Student: How does a binder grip an exposed strand whose backbone offers hydrogen bonds, while the surrounding surface mixes greasy and acidic side chains? That is the problem this NUDIX domain-containing protein from an Acidimicrobiales bacterium poses.

The target is: MPELCVSAIVVDDERLLLVRRGRGRAQGTWSLPGGRVADGETLAEAVVRELAEETGVEGVCGRLVGLVELVDDGPHQVVLAHEVSLLEATEPEPGDDAAEARWVPLADVVDLQLAPGLAELLHDHEVISTIA

The starting 94-residue minibinder is: QKVYLIISFNSFESIKEFLEFFIKYLDDEELKKELRKVLKKGKNVKEILKEALKVAMEFEEKDSDILIRYVVEILIEIFKDNGYEDALEEVLSQ

Predicted structure:
Amino acid sequence: MPELCVSAIVVDDERLLLVRRGRGRAQGTWSLPGGRVADGETLAEAVVRELAEETGVEGVCGRLVGLVELVDDGPHQVVLAHEVSLLEATEPEPGDDAAEARWVPLADVVDLQLAPGLAELLHDHEVISTIA
Amino acid sequence: QKVYLIISFNSFESIKEFLEFFIKYLDDEELKKELRKVLKKGKNVKEILKEALKVAMEFEEKDSDILIRYVVEILIEIFKDNGYEDALEEVLSQ
């Protein structure tokens, strides 16, 4: 059975909140804030918790956008992506596991090295208009 | 890692893909059978969602399979996202 994870799509002022994973590990790769669902936790609780832990941003879980299943050369994961609305505008601060957290203009997202499947998911939900 | 599947929850086809995905990982064979019936008989998104949620809630009550509670949660979210709150309320009141 795959590891169940969540991720947060947070858009504010035409910018997408992204995190860069670990310095020197997955260098240069950007992903949505997110992580594993804890025992006894709902999906909505997990996405809000992970968003706060990785970025210091507080939000309210919105609609389920989609699902990405990841296999091979790593843990077998299913990532449930949700829209999240900000409770208050704030500058993100990366948590212990993220090297960087940044508001990226939507027009610039295509120029980043994105985690597997992320560009397609964002395009399918019209968050970005171009896949590189 | 390699992407195996991407499901975007924006169409009738994607809801069927979601259900087929979770059927693959459920352990309860009777639950799987009932959900497959729903997919086979369903005429539209609303009907599939109503029947799938009824089945999932019945098995959640009988069985503490951790995955089934997430299926229930996701189905409820999809109902709300499609503006089917009246149909959702109808199912939940049974």
């Amino acid at each position: 059975m795959p590891e169940l994870c969540v991720s947060a799509i947070v858009v504010d002022d035409e910018r997408l909140l992204l995190v860069r994973r670990g310095r020197g590990r997955a260098q240069g790769t950007w992903s949505l804030p997110g992580g594993r669902v804890a025992d006894g936790e709902t999906l909505a609780e997990a996405v809000v918790r992970e968003l706060a832990e990785e970025t210091g941003v507080e939000g309210v879980c919105g609609r389920l956008v989609g699902l990405v299943e990841l296999v091979d050369d790593g843990p077998h994961q299913v990532v449930l992506a949700h829209e999240v609305s900000l409770l208050e505008a704030t500058e993100p601060e990366p948590g212990d596991d993220a090297a960087e957290a940044r508001w990226v203009p939507l027009a610039d997202v295509v120029d980043l090295q994105l985690a597997p499947g992320l560009a397609e998911l964002l395009h399918d939900h019209e968050v970005i208009s171009t896949i590189a | 890692q390699k992407v195996y599947l991407i499901i975007s929850f924006n169409s009738f086809e994607s809801i069927k893909e979601f259900l087929e995905f979770f059927i693959k990982y459920l352990d309860d064979e009777e639950l799987k059978k009932e959900l497959r019936k729903v997919l086979k008989k369903g005429k539209n998104v609303k009907e599939i969602l109503k029947e799938a949620l009824k089945v999932a809630m019945e098995f959640e009550e009988k069985d503490s399979d951790i995955l089934i509670r997430y299926v229930v949660e996701i189905l409820i979210e999809i109902f709300k996202d499609n503006g089917y709150e009246d149909a959702l309320e109808e199912v939940l009141s049974q």

Tutor: Its first strand pairs with the target strand around Leu67 and Glu69, while its first and fourth helices cover nearby side chains. All structures and outcomes here are computed rather than measured, with each change judged from a predicted interface. Every round alters the template, the best design so far. Residues are the binder's unless marked as the target's.

Student: What do Phe21Gln, Arg69Asn and Tyr70Met do?

Tutor: They are predicted to be severely damaging. Phe21 lay against target Leu67 and Val78, and Tyr70 against target Leu4, Val37 and Leu43. Losing both rings may matter, but no reliable arrangement emerges to inspect.

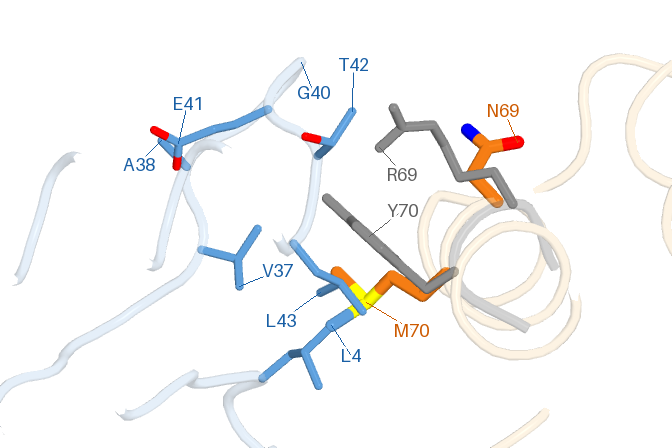
Tyr70Met and Arg69Asn near target Leu4, Glu41 and Leu43, with old side chains gray, new ones orange and target residues blue. The close-ups each come from a single predicted structure, whose polar contacts are dashed; the text goes by what most predictions agree on, which may be fewer bonds.

Student: And Val3Ala, Leu5Ala, Phe9Met and Glu73Arg?

Tutor: That set is predicted to be damaging. Ala3 and Met9 cover less of the target than their predecessors. Arg73 trades hydrogen bonds to the backbone of target Leu43 and Ala44 for one to target Glu41.

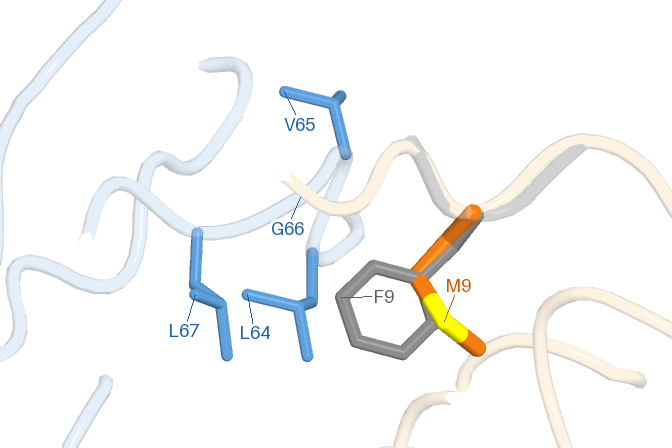
Phe9Met beside target Leu64 through Leu67.

Student: What about Lys2Asn, Phe9Leu and Asp81Gln?

Tutor: These are predicted to be advantageous, and they enter the template. Asn2 and Leu9 preserve the backbone pairing at either end of the strand. On the fourth helix, Gln81 adds a hydrogen bond to the backbone of target Leu64, perhaps through its longer reach. Phe18 also settles against target Leu64, Gly66 and Leu67.

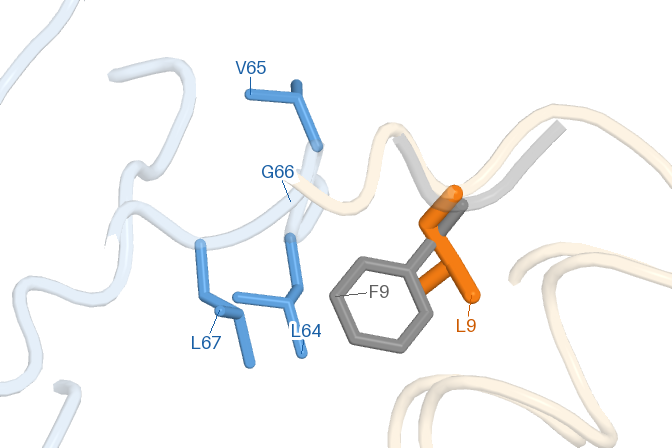
Phe9Leu beside target Leu64 through Leu67.

Student: How do Ser8Met, Tyr25Ile and Tyr70Phe fare?

Tutor: The prediction is that they are very damaging. Met8 exchanges a hydrogen bond to target Asp124 for wider packing, and Ile25 loses tyrosine's bond to target Glu69. Phe70 keeps the same neighbours, so the contacts single out no cause.

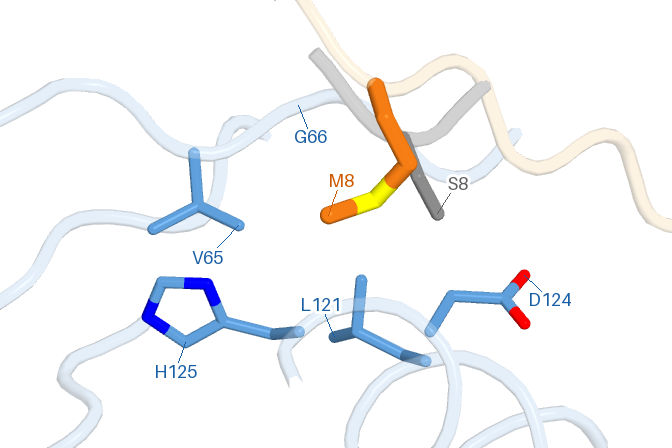
Ser8Met near target Leu121, Asp124 and His125.

Student: What follows from Ile6Leu, Leu9Val and Gln81Trp?

Tutor: A strongly damaging effect is predicted. Leu6 leaves target Val68 and Gly117 for target Leu121, while Val9 keeps leucine's contacts. Trp81 gives up the hydrogen bond to target Leu64, which may contribute.

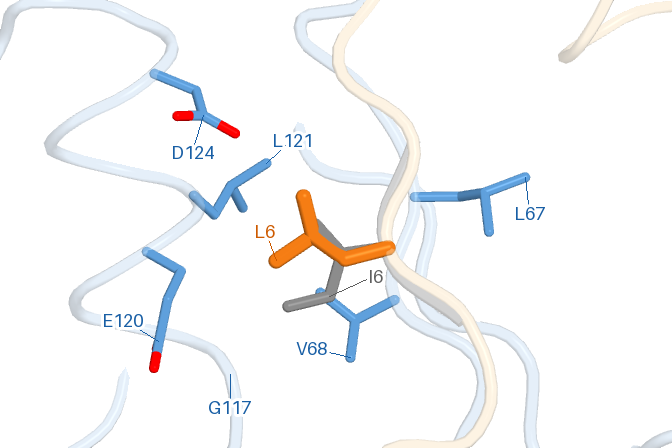
Ile6Leu among target Val68, Gly117, Glu120 and Leu121.

Student: And Leu5Phe, Leu9Lys and Arg69Gln?

Tutor: They too are predicted to be highly damaging. Position 5 switches backbone partner from target Glu69 to target Leu67, suggesting that the strand slips. Lys9 abandons target Leu64 and Val65, a greasy patch probably ill suited to a charge.

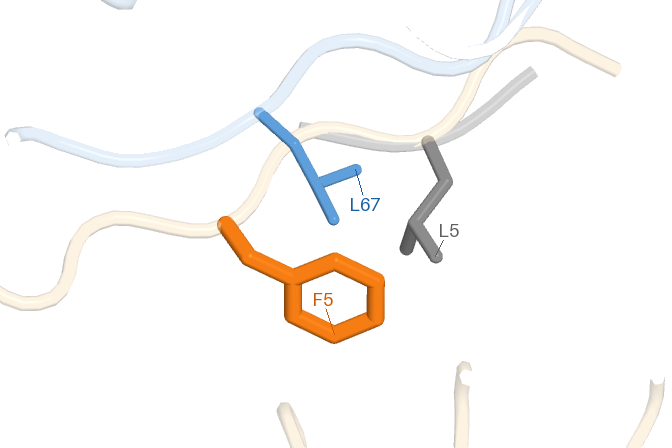
Leu5Phe near target Leu67, with the old binder laid onto the new pose.

Student: What of Ile6Val, Ser8Met, Tyr25Ile and Glu77Met?

Tutor: This combination is predicted to be advantageous and becomes the template. Val6 and Met8 both reach target Leu121. Met77 rests on target Leu64 and His82, where glutamate hardly made contact, so added nonpolar packing may explain the gain. Ser8Met and Tyr25Ile also appeared in a damaging round, so their company evidently matters.

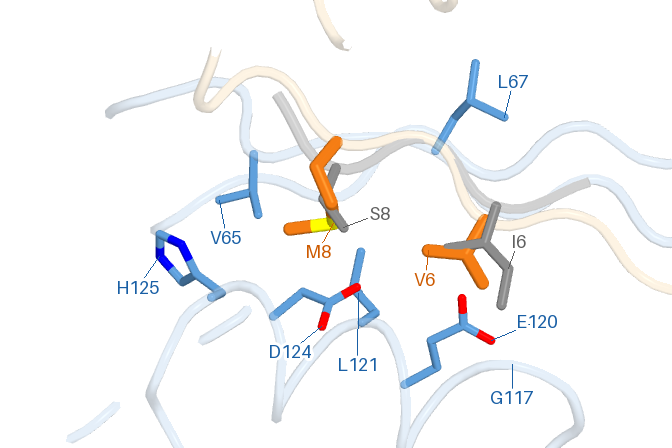
Ile6Val and Ser8Met beside target Gly117, Leu121 and Asp124.

Student: What happens with Phe21Val, Lys24Arg and Ile66Pro?

Tutor: They are predicted to be tolerated, with no real difference, so the template stays. Val21 retains only target Leu67, and Pro66 lets go of target Met1. A salt bridge from Arg24 to target Glu69 may compensate.

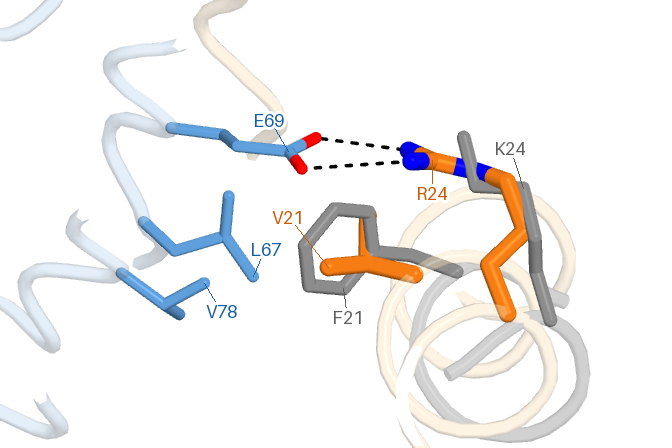
Phe21Val and Lys24Arg near target Leu67, Glu69 and Val78.

Student: And Leu5Ile, Ile7Thr and Tyr70Lys?

Tutor: Together they are predicted to be damaging. The binder shifts, and positions 5 and 7 lose their backbone pairing with target Glu69 and Leu67, meeting the target helix instead. Lys70 keeps tyrosine's hydrogen bond to target Glu41 but misses target Val37.

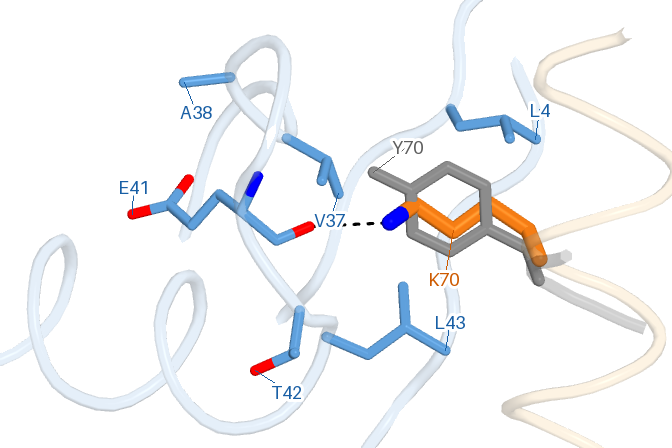
Tyr70Lys among target Leu4, Val37, Glu41 and Leu43.

Student: How about Tyr4Phe, Ile7Val, Ile25Leu and Glu73Arg?

Tutor: This round is predicted to be severely damaging. The first three changes preserve most contacts. Arg73 leaves the start of the target helix at Leu43 and Ala44, where exposed backbone amides would be expected to disfavor a positive charge.

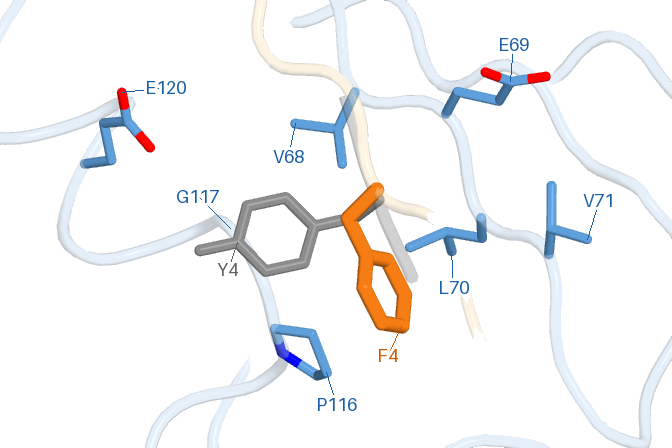
Tyr4Phe near target Pro116 and Gly117.

Student: What do Phe21Val, Tyr70Phe and Glu73Ala give?

Tutor: Their predicted effect is damaging. Phe70 lacks the hydroxyl that bonded to the backbone of target Glu41, and Ala73 makes no lasting contact. Val21 again covers less, though it was tolerated in other company.

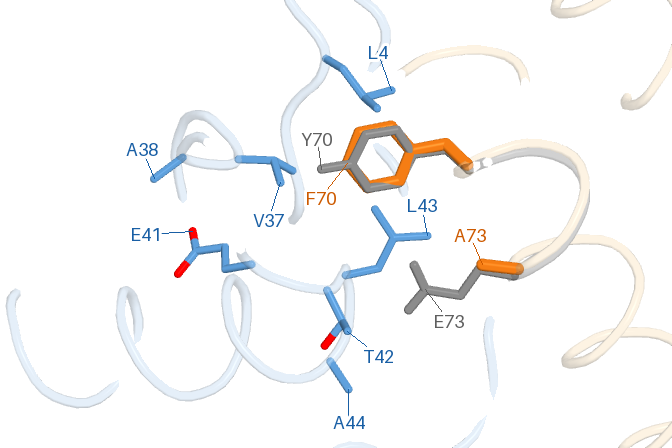
Tyr70Phe and Glu73Ala near target Glu41, Leu43 and Ala44.

Student: And Met8Phe, Phe18Asp and Glu73Arg?

Tutor: These are predicted to be very damaging, and the binder cannot be placed with confidence. Phe18 covered target Leu64, Leu67 and Leu80, where burying an aspartate would probably be costly.

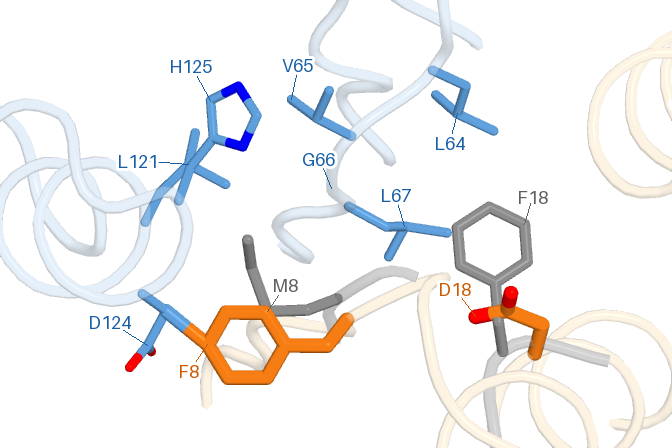
Met8Phe and Phe18Asp with target Leu64, Leu67 and Leu121.

Student: What about Asn2Tyr, Phe21Tyr, Glu73Arg and Ile74Ser?

Tutor: The set is predicted to be strongly damaging. Tyr21 gains a hydrogen bond to target Glu69, but Arg73 loses glutamate's bonds. Small, polar Ser74 only grazes target Leu43, Leu64 and Leu80, against which isoleucine nestled.

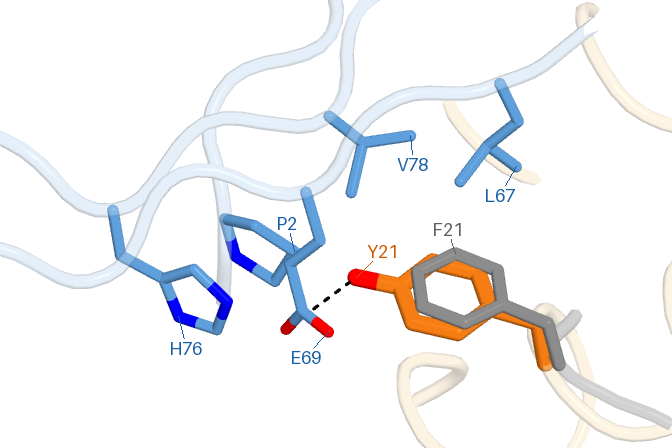
Phe21Tyr beside target Leu67, Glu69 and Val78.

Student: How do Leu9Asn, Tyr70Ile and Ile74Gly turn out?

Tutor: Highly damaging, by prediction. The binder moves, Asn9 detaches from target Leu64 and Val65, and Ile70 loses target Val37 and Glu41. Gly74 has no side chain to offer the target's leucines.

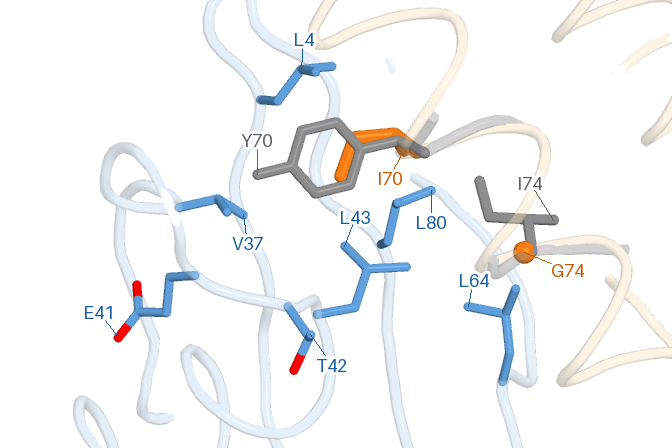
Tyr70Ile and Ile74Gly near target Val37, Leu43 and Leu64.

Student: And Gln1Ser, Gly42Ala, Glu73Gly and Ile74Ala?

Tutor: They are predicted to be tolerated, about level with the template, which is kept. Positions 1 and 42 have no steady partner before or after. Gly73 and Ala74 surrender most of their contact around target Leu43. Tyr4 gains a hydrogen bond to target Glu120, but the contacts do not fully explain the tolerance.

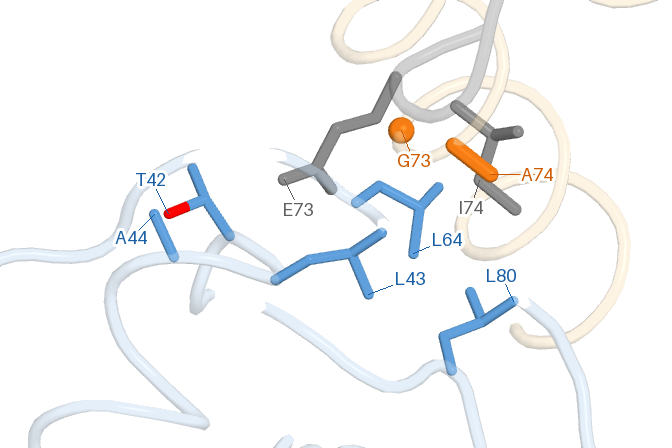
Ile74Ala and Glu73Gly near target Leu43, Ala44 and Leu64.

Student: What comes of Phe18Val, Phe22Met, Glu73Trp and Gln81Ile?

Tutor: A severely damaging result is predicted, with no dependable placement. Both phenylalanines touched target Leu80, and isoleucine cannot reproduce the side-chain bond from Gln81 to target Leu64. Those losses or tryptophan's bulk could be responsible.

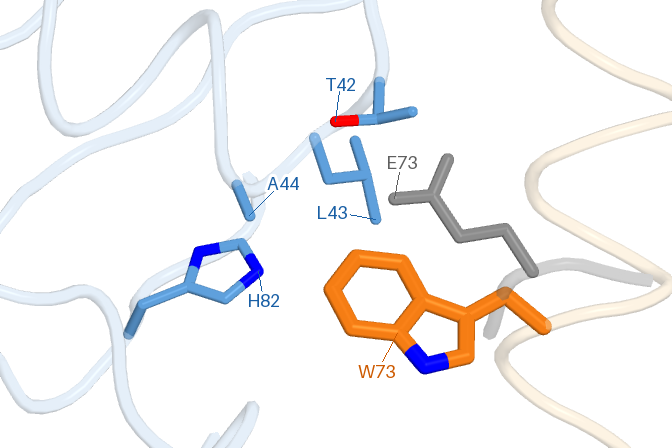
Glu73Trp near target Thr42, Leu43, Ala44 and His82.

Student: And Ile7Tyr, Phe18Leu, Ile66Thr and Glu73Gln?

Tutor: They are predicted to be damaging. Tyr7 adds a hydrogen bond to target Glu69, but Leu18 and Thr66 scarcely reach the target, and Gln73 loses the bond to target Ala44. Reduced packing plausibly outweighs the gain.

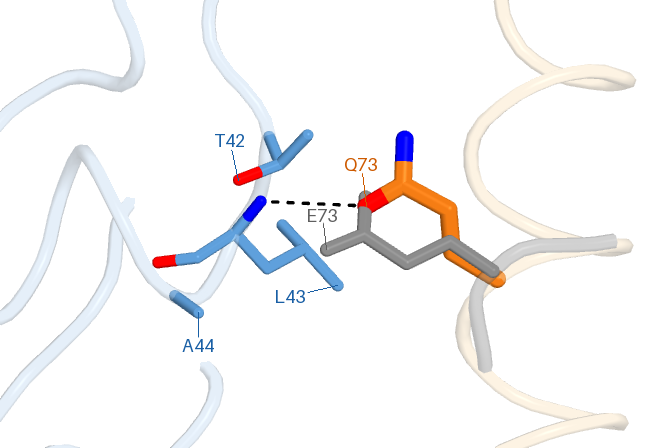
Glu73Gln beside target Thr42, Leu43 and Ala44.

Student: Which design is best overall?

Tutor: The template carrying Lys2Asn, Ile6Val, Ser8Met, Phe9Leu, Tyr25Ile, Glu77Met and Asp81Gln. It is predicted to be far better than the start, with a confidently modelled interface.

Its sequence is: QNVYLVIMLNSFESIKEFLEFFIKILDDEELKKELRKVLKKGKNVKEILKEALKVAMEFEEKDSDILIRYVVEILIMIFKQNGYEDALEEVLSQ

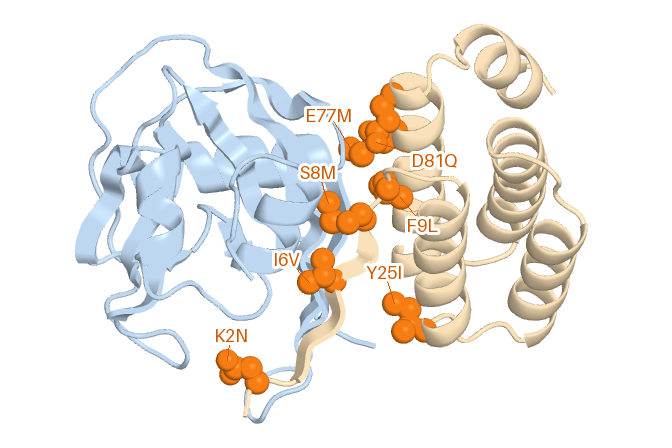
The final complex, with the target pale blue, the binder pale orange and side chains that differ from the start as orange spheres.

Student: So what does this target want from a binder?

Tutor: The predictions favor a strand whose positions 3, 5, 7 and 9 pair with the backbone of target Val71, Glu69, Leu67 and Val65. Around it they favor nonpolar side chains: Val6 and Met8 against target Leu121, and Leu9, Phe18 and Met77 around target Leu64. Tyr70 and Gln81 combine packing with hydrogen bonds to the target's backbone.

They disfavor polar residues at 9, arginine at 73, and replacing Phe18 or Tyr70, while positions 21, 73 and 74 can shrink in some combinations. Because the changes always come in groups, each of these preferences remains an inference.